The starting design was a helical minibinder of 85 residues, modelled against a Sel1 repeat family protein from Actinobacillus porcinus.

Target sequence: MTLRKTLLSTLLLSFALAGNVYAETAKEKFDRAYQYIQQQNYQAAFPLFKELAEQGNAKAQAVLGLMYILGQGVRQNDASAKMWIGKACDNGEQKACDFYHKLNEGK

Starting binder sequence: SDEDEENLTPEERERGRRLTRRVIKRLFDFFFEDDAEDPEEQLREIISLLESLIRFLEDTGVDSSLLNILYYTLEILEEILKEKQ

Here is the predicted structure of the unmutated complex.
Amino acid sequence: MTLRKTLLSTLLLSFALAGNVYAETAKEKFDRAYQYIQQQNYQAAFPLFKELAEQGNAKAQAVLGLMYILGQGVRQNDASAKMWIGKACDNGEQKACDFYHKLNEGK
Amino acid sequence: SDEDEENLTPEERERGRRLTRRVIKRLFDFFFEDDAEDPEEQLREIISLLESLIRFLEDTGVDSSLLNILYYTLEILEEILKEKQ
């Protein structure tokens, strides 16, 4: 009885800690954020891409940089754009590297 | 006190919004699309649309702060295209 209740409590805690199984994956969040871009709902897209970018997603970092360049979903800001596009380049997004090189030249 | 800004009809404003939406969509698509059939031609198309929007805004006398952002973006894309040739 006591051991059985202890095992059940441990299993429930493990299931609660594994609640990530039912949480939205990074890929699902990215897909949802991209759908917001396609709907031109940049205000809804911005917080999702920001969260993904902070977690190191290179494509999200590049997109966030473009949102800052264009002032879409966030107030326009060149310094923030350069920072995020540079991170995207460092994380392997080649299109961001091409952009980053131009952002650094003559700036 | 100048008459340049007063010539926009509702139809001209809607055309400007539509062109702006198209330019922005193509810029995001450029970053999302990994398998473009002809990436150089895709970039030329974006540049052409961006030039059209800039020309529209200049002709209609609209706020120059947006123009600065668009010129900056155009310069970047043109240099990227130049380096791929």
């Amino acid at each position: 009885m006591t051991l059985r209740k202890t095992l059940l409590s441990t299993l429930l805690l493990s299931f609660a800690l594994a609640g990530n199984v039912y949480a939205e994956t990074a890929k699902e969040k990215f897909d949802r954020a991209y759908q917001y871009i396609q709907q031109q709902n940049y205000q809804a897209a911005f917080p999702l891409f920001k969260e993904l970018a902070e977690q190191g997603n290179a494509k999200a970092q590049a997109v966030l940089g473009l949102m800052y360049i264009l002032g879409q979903g966030v107030r326009q800001n060149d310094a923030s754009a350069k920072m995020w596009i540079g991170k995207a380049c460092d994380n392997g997004e080649q299109k961001a590297c091409d952009f980053y090189h131009k952002l650094n030249e003559g700036k | 006190s100048d008459e340049d800004e007063e010539n926009l009809t509702p139809e001209e404003r809607e055309r400007g919004r539509r062109l702006t939406r198209r330019v922005i969509k193509r810029l995001f698509d450029f970053f999302f699309e990994d398998d473009a059939e002809d990436p150089e031609e895709q970039l030329r198309e974006i540049i052409s649309l961006l030039e059209s929007l800039i020309r529209f805004l200049e002709d209609t006398g609209v706020d120059s702060s947006l123009l600065n952002i668009l010129y900056y973006t155009l310069e970047i894309l043109e240099e990227i295209l130049k380096e791929k040739q």

The binder met the target mainly through its first and third helices. Helix 1 laid I24, L27, F28, F31 and F32 across a largely hydrophobic surface that included target I37, Y42, V63, L66 and L70. Helix 3 set I76, L77 and I80 against target F99, and its charged residues paired with target D98 and K102. All structures and binding effects described here were computed, and only experiments could confirm them.

Each candidate carried one edit to the binder and was compared with the reference, the best design up to that point.

## Candidate 1: F31Y

F31Y was predicted to be strongly deleterious. In the reference, this helix 1 phenylalanine nestled among target A62, L66, K95 and F99. Tyrosine adds only a hydroxyl, yet the candidate could not be placed reliably on the target. The site probably offered that polar group too little room or no hydrogen-bonding partner.

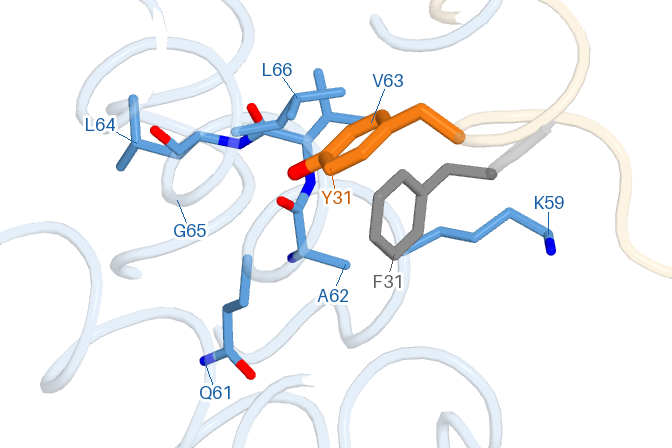
F31Y overlaid on the reference pose near target A62, V63 and L66, with the old side chain gray, the new one orange and target residues blue. Each close-up shows one of several predicted models, with close polar atoms joined by dashes; the text goes by what most predictions agree on, which may be fewer bonds.

## Candidate 2: E75K

E75K was neutral in the prediction, and the reference was kept. Neither the glutamate nor the lysine at this helix 3 position made lasting contact with the target, which likely explained why a full charge reversal mattered so little.

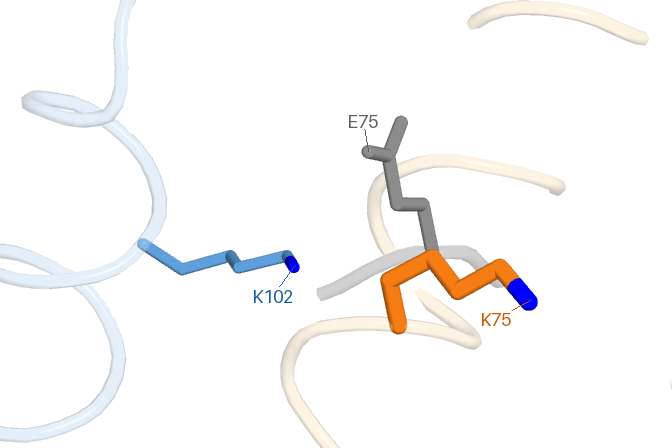
E75K shown with target K102.

## Candidate 3: F32D

F32D came out far behind in the prediction. Binder F32, at the end of helix 1, had rested against target F30, Y34, I37, F49 and V63. With aspartate, no dependable binding arrangement emerged. A carboxylate is costly to strip of water, and these nonpolar neighbours presumably offered little in return.

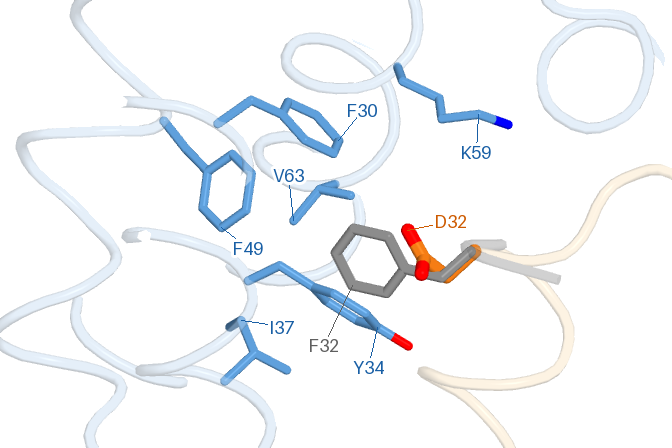
F32D superimposed on the reference pose, with target F30, Y34, I37, F49, K59 and V63.

## Candidate 4: F28W

F28W gave a much poorer predicted binder. Binder F28 sat at the heart of the helix 1 interface, surrounded by target I37, Y42, V63, L66, M67 and L70. Tryptophan left the binder's position uncertain. Although it is also aromatic, its larger double ring may not have fitted a space so closely enclosed.

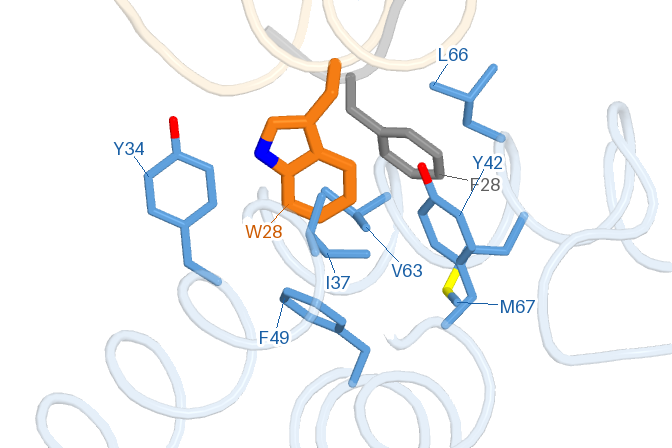
F28W overlaid on the reference pose among target I37, Y42, V63, L66 and M67.

## Candidate 5: Y72R

Y72R was predicted to be highly beneficial and became the new reference. The tyrosine, in helix 3, had leaned against target L103 and K107. Arginine instead formed a salt bridge with target D78. Its long, positively charged side chain reached an acidic partner that the tyrosine had left unused, and this pairing plausibly accounted for the gain.

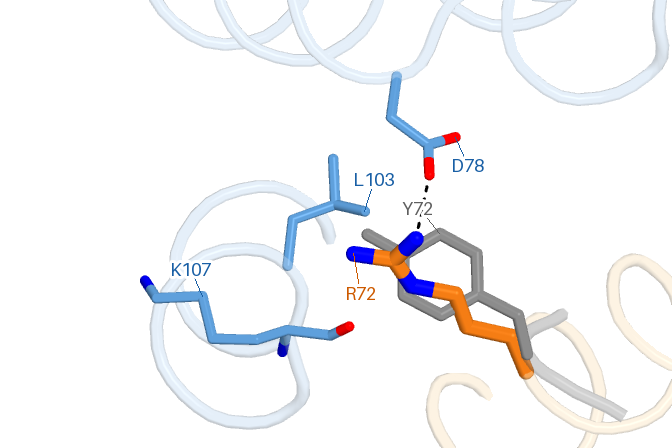
Y72R with target D78, L103 and K107.

## Candidate 6: I24F

Adding I24F to the Y72R reference put the candidate far behind in the prediction. The helix 1 isoleucine had touched target Y42 and Q72, whereas the phenylalanine variant settled into no trustworthy pose. A rigid ring may have been too bulky here, one helical turn from binder F28.

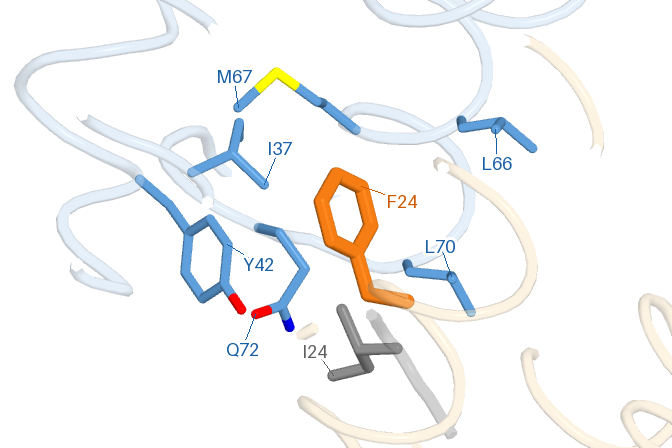
I24F amid target I37, Y42, L66, M67, L70 and Q72.

## Candidate 7: I76V

The predicted effect of I76V was deleterious. In helix 3, the isoleucine had spanned target F99, K102 and L103. Valine, one carbon shorter, kept the first two but no longer reached L103, and binder I69 also lost contact with target L70. The extra carbon appeared to help seat this helix against the target.

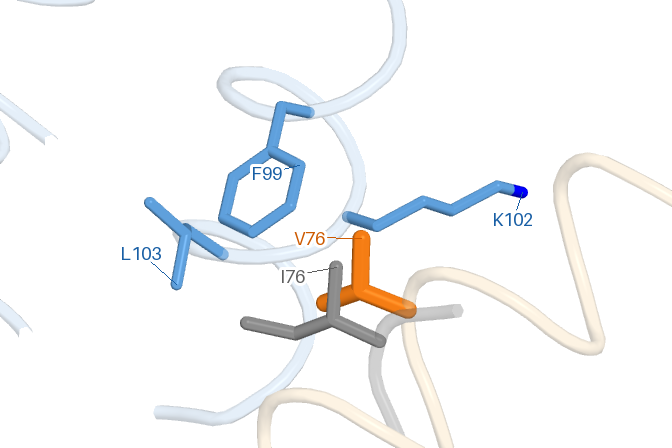
I76V beside target F99, K102 and L103.

## Candidate 8: I24T

I24T was a far poorer predicted binder than the reference. Where isoleucine had lain against target Y42 and Q72, threonine hydrogen-bonded to Y42 and touched L70. Elsewhere, binder E79 gained a salt bridge with target K102, but binder I69 lost target L70 and binder E83 approached the like-charged target D98. The new polar contacts apparently did not compensate. With phenylalanine also disfavoured, the site seemed to suit a medium-sized aliphatic residue.

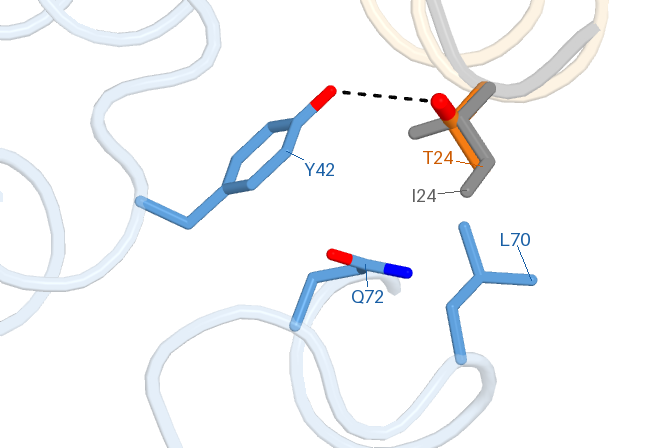
I24T with target Y42, L70 and Q72.

## Candidate 9: K84Y

K84Y proved strongly deleterious in the prediction. The lysine at the end of helix 3 had formed a salt bridge with target D98, which tyrosine only grazed. Binder E83 also ended up close to D98. The edit thus replaced an attractive charge pair with a repulsive one, a likely source of the penalty.

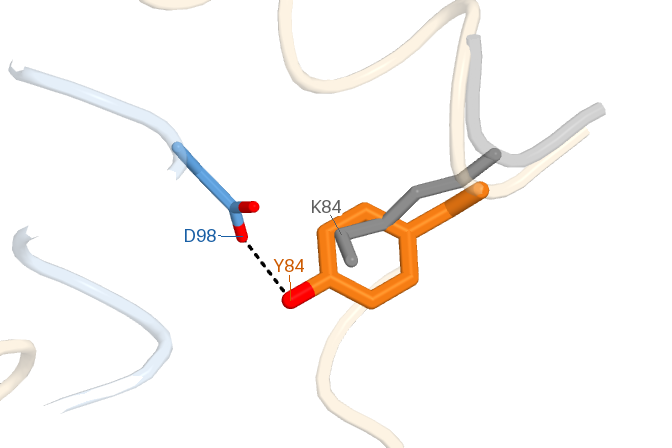
K84Y next to target D98.

## Candidate 10: I80V

With I80V, the prediction fell far behind the reference. The helix 3 isoleucine had contacted target D98 and F99, but valine reached only D98. The salt bridge from binder E83 to target K102 disappeared too. Losing hydrophobic contact with the F99 ring may have loosened this end of the helix.

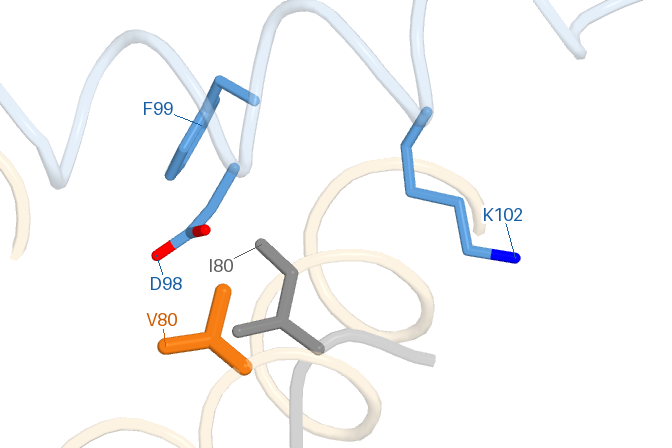
I80V with target D98, F99 and K102.

## Candidate 11: I80F

I80F also yielded a much poorer predicted binder. In place of the isoleucine's fit against target D98 and F99, there was no reliable pose to examine. Since both shrinking and enlarging the residue were unfavourable, shape probably mattered here as well as hydrophobicity.

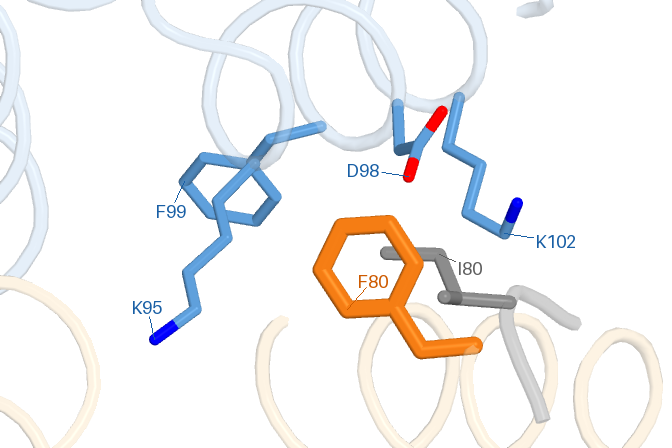
I80F near target K95, D98, F99 and K102.

## Candidate 12: I80Y

I80Y was predicted to be severely deleterious. Tyrosine could in principle donate a hydrogen bond to target D98, but, like phenylalanine, it left the complex ill-defined. The two results together suggested that the space isoleucine filled beside target D98 and F99 could not take an aromatic ring.

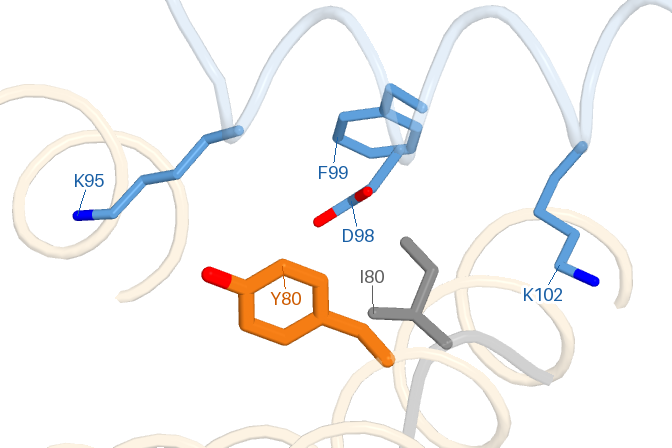
I80Y alongside target K95, D98, F99 and K102.

## Candidate 13: F28L

F28L finished far behind the reference in the prediction. Leucine retained the phenylalanine's contacts with target I37 and L66 but gave up Y42, V63, M67 and L70. Binder D29 picked up a contact with target Y34, apparently to little avail. Read alongside F28W, this pointed to a pocket that leucine underfilled and tryptophan overfilled.

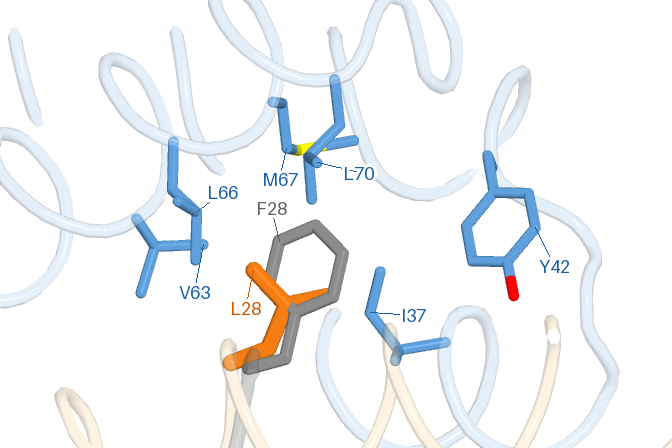
F28L among target I37, Y42, V63, L66, M67 and L70.

## Candidate 14: E33K

E33K was a poorer predicted binder. This residue, in the loop after helix 1, hydrogen-bonded to target K95 through the backbone both before and after the edit, so the contacts did not explain the loss. One possibility was that a positive charge was less welcome near that target lysine.

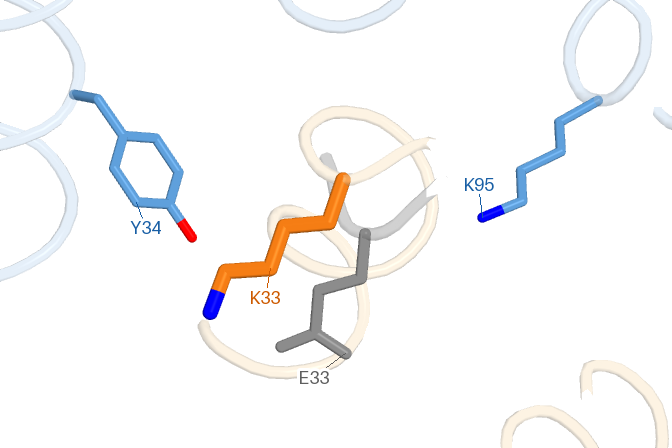
E33K with target Y34 and K95.

## Candidate 15: Q42P

Q42P came out ahead in the prediction and joined Y72R in the reference. Binder Q42, in helix 2, had only brushed target K95, and proline made no persistent contact at all. The interface therefore gave no clear reason for the gain. Proline restricts the backbone and is often accommodated near the start of a helix, so the effect may have arisen within the binder's own fold.

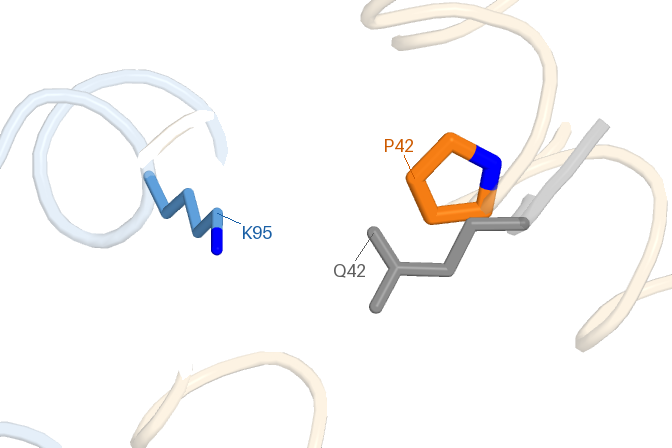
Q42P shown with target K95.

## Candidate 16: I24F

In the Q42P/Y72R background, I24F was again predicted to be strongly deleterious. The isoleucine still lay against target Y42 and Q72, and phenylalanine again left the binder without a credible placement. The proline in helix 2 had evidently not made the ring easier to accommodate.

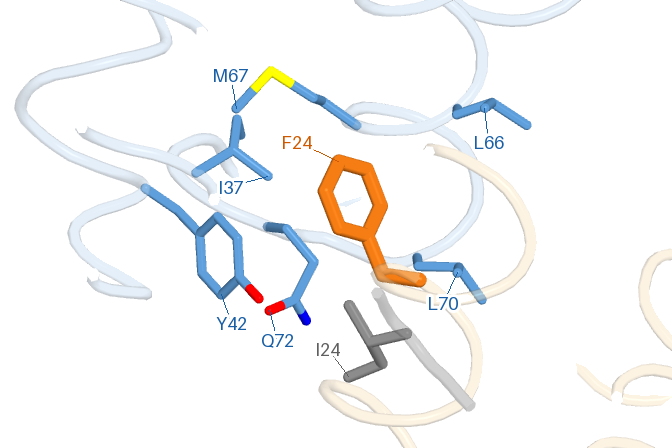
I24F surrounded by target I37, Y42, L66, M67, L70 and Q72.

## Candidate 17: F32V

F32V produced a better predicted binder and was carried into the reference. By this stage, binder F32 contacted only target F30 and Y34. Valine kept both and added a backbone hydrogen bond to target K59, while binder F28 gained contact with Y34. The smaller residue may have let the end of helix 1 settle closer. Given the earlier F32D result, the position seemed to need nonpolar character, though not an aromatic ring.

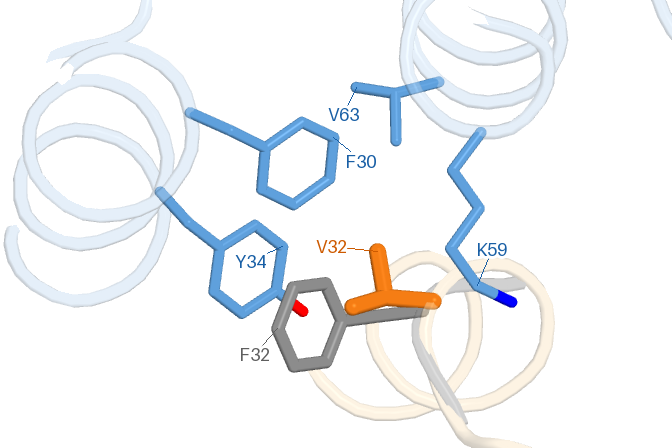
F32V with target F30, Y34, K59 and V63.

## Candidate 18: I24F

Applied to the F32V/Q42P/Y72R reference, I24F came out far behind in the prediction. Isoleucine now touched target L70 and Q72, and phenylalanine extended these contacts to I37, Y42, L66 and M67. The binder shifted, bringing its T20, R21 and L27 against target L70, Y42 and L66, respectively. However, binder F28 lost target L66, M67 and L70. The new ring appeared to compete for the pocket of F28, gaining contacts at the expense of an established anchor.

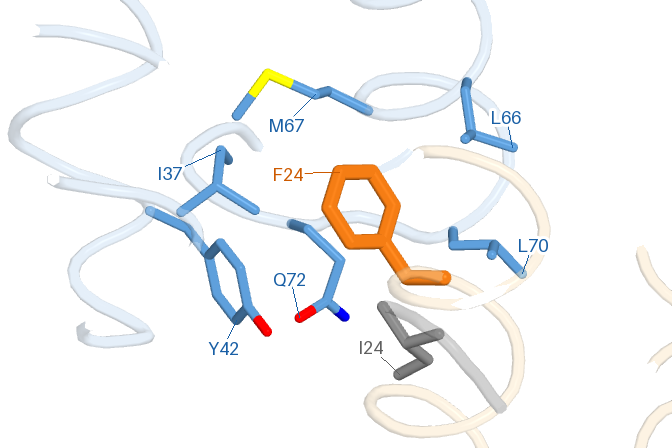
I24F in the vicinity of target I37, Y42, L66, M67, L70 and Q72.

## The final design

The best design overall carried F32V/Q42P/Y72R. It was a far better predicted binder than the starting design, and its interface was modelled with confidence.

Final binder sequence: SDEDEENLTPEERERGRRLTRRVIKRLFDFFVEDDAEDPEEPLREIISLLESLIRFLEDTGVDSSLLNILYRTLEILEEILKEKQ

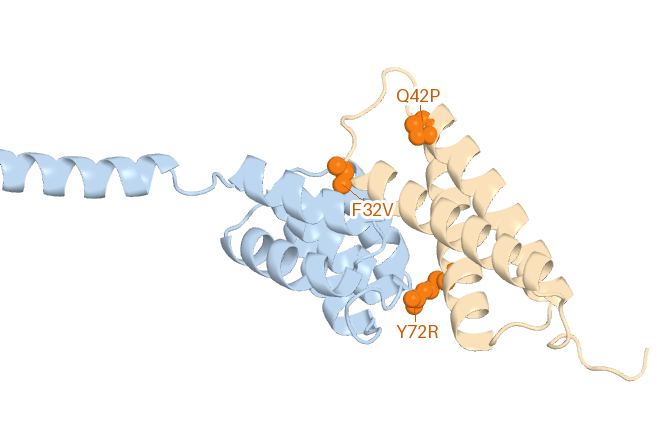
The whole final complex, with the target pale blue, the binder pale orange and the side chains that differ from the start as orange spheres.

## What the target favoured

On helix 1, the predictions favoured phenylalanine at binder position 28, filling the pocket around target I37, Y42, V63, L66, M67 and L70, and at position 31, beside target A62, L66 and F99. Position 24 did best with isoleucine. At position 32, against target F30 and Y34, compact nonpolar valine was preferred.

On helix 3, they favoured isoleucine at binder positions 76 and 80, both against target F99, with complementary charges around them: R72 for target D78 and K84 for target D98. Binder E79 and E83 paired with target K102, although neither was edited. Away from the main contacts, proline was preferred at binder position 42, and position 75 tolerated either charge.

The predictions argued against larger rings at binder positions 24 and 28, any ring tried at 80, and smaller side chains at 28, 76 and 80. They also disfavoured added polarity at 24, 31 and 32, lysine at 33, and loss of the positive charge at 84. Overall, they favoured hydrophobic side chains closely matched in size to their sites, bordered by charges opposite to the target's own.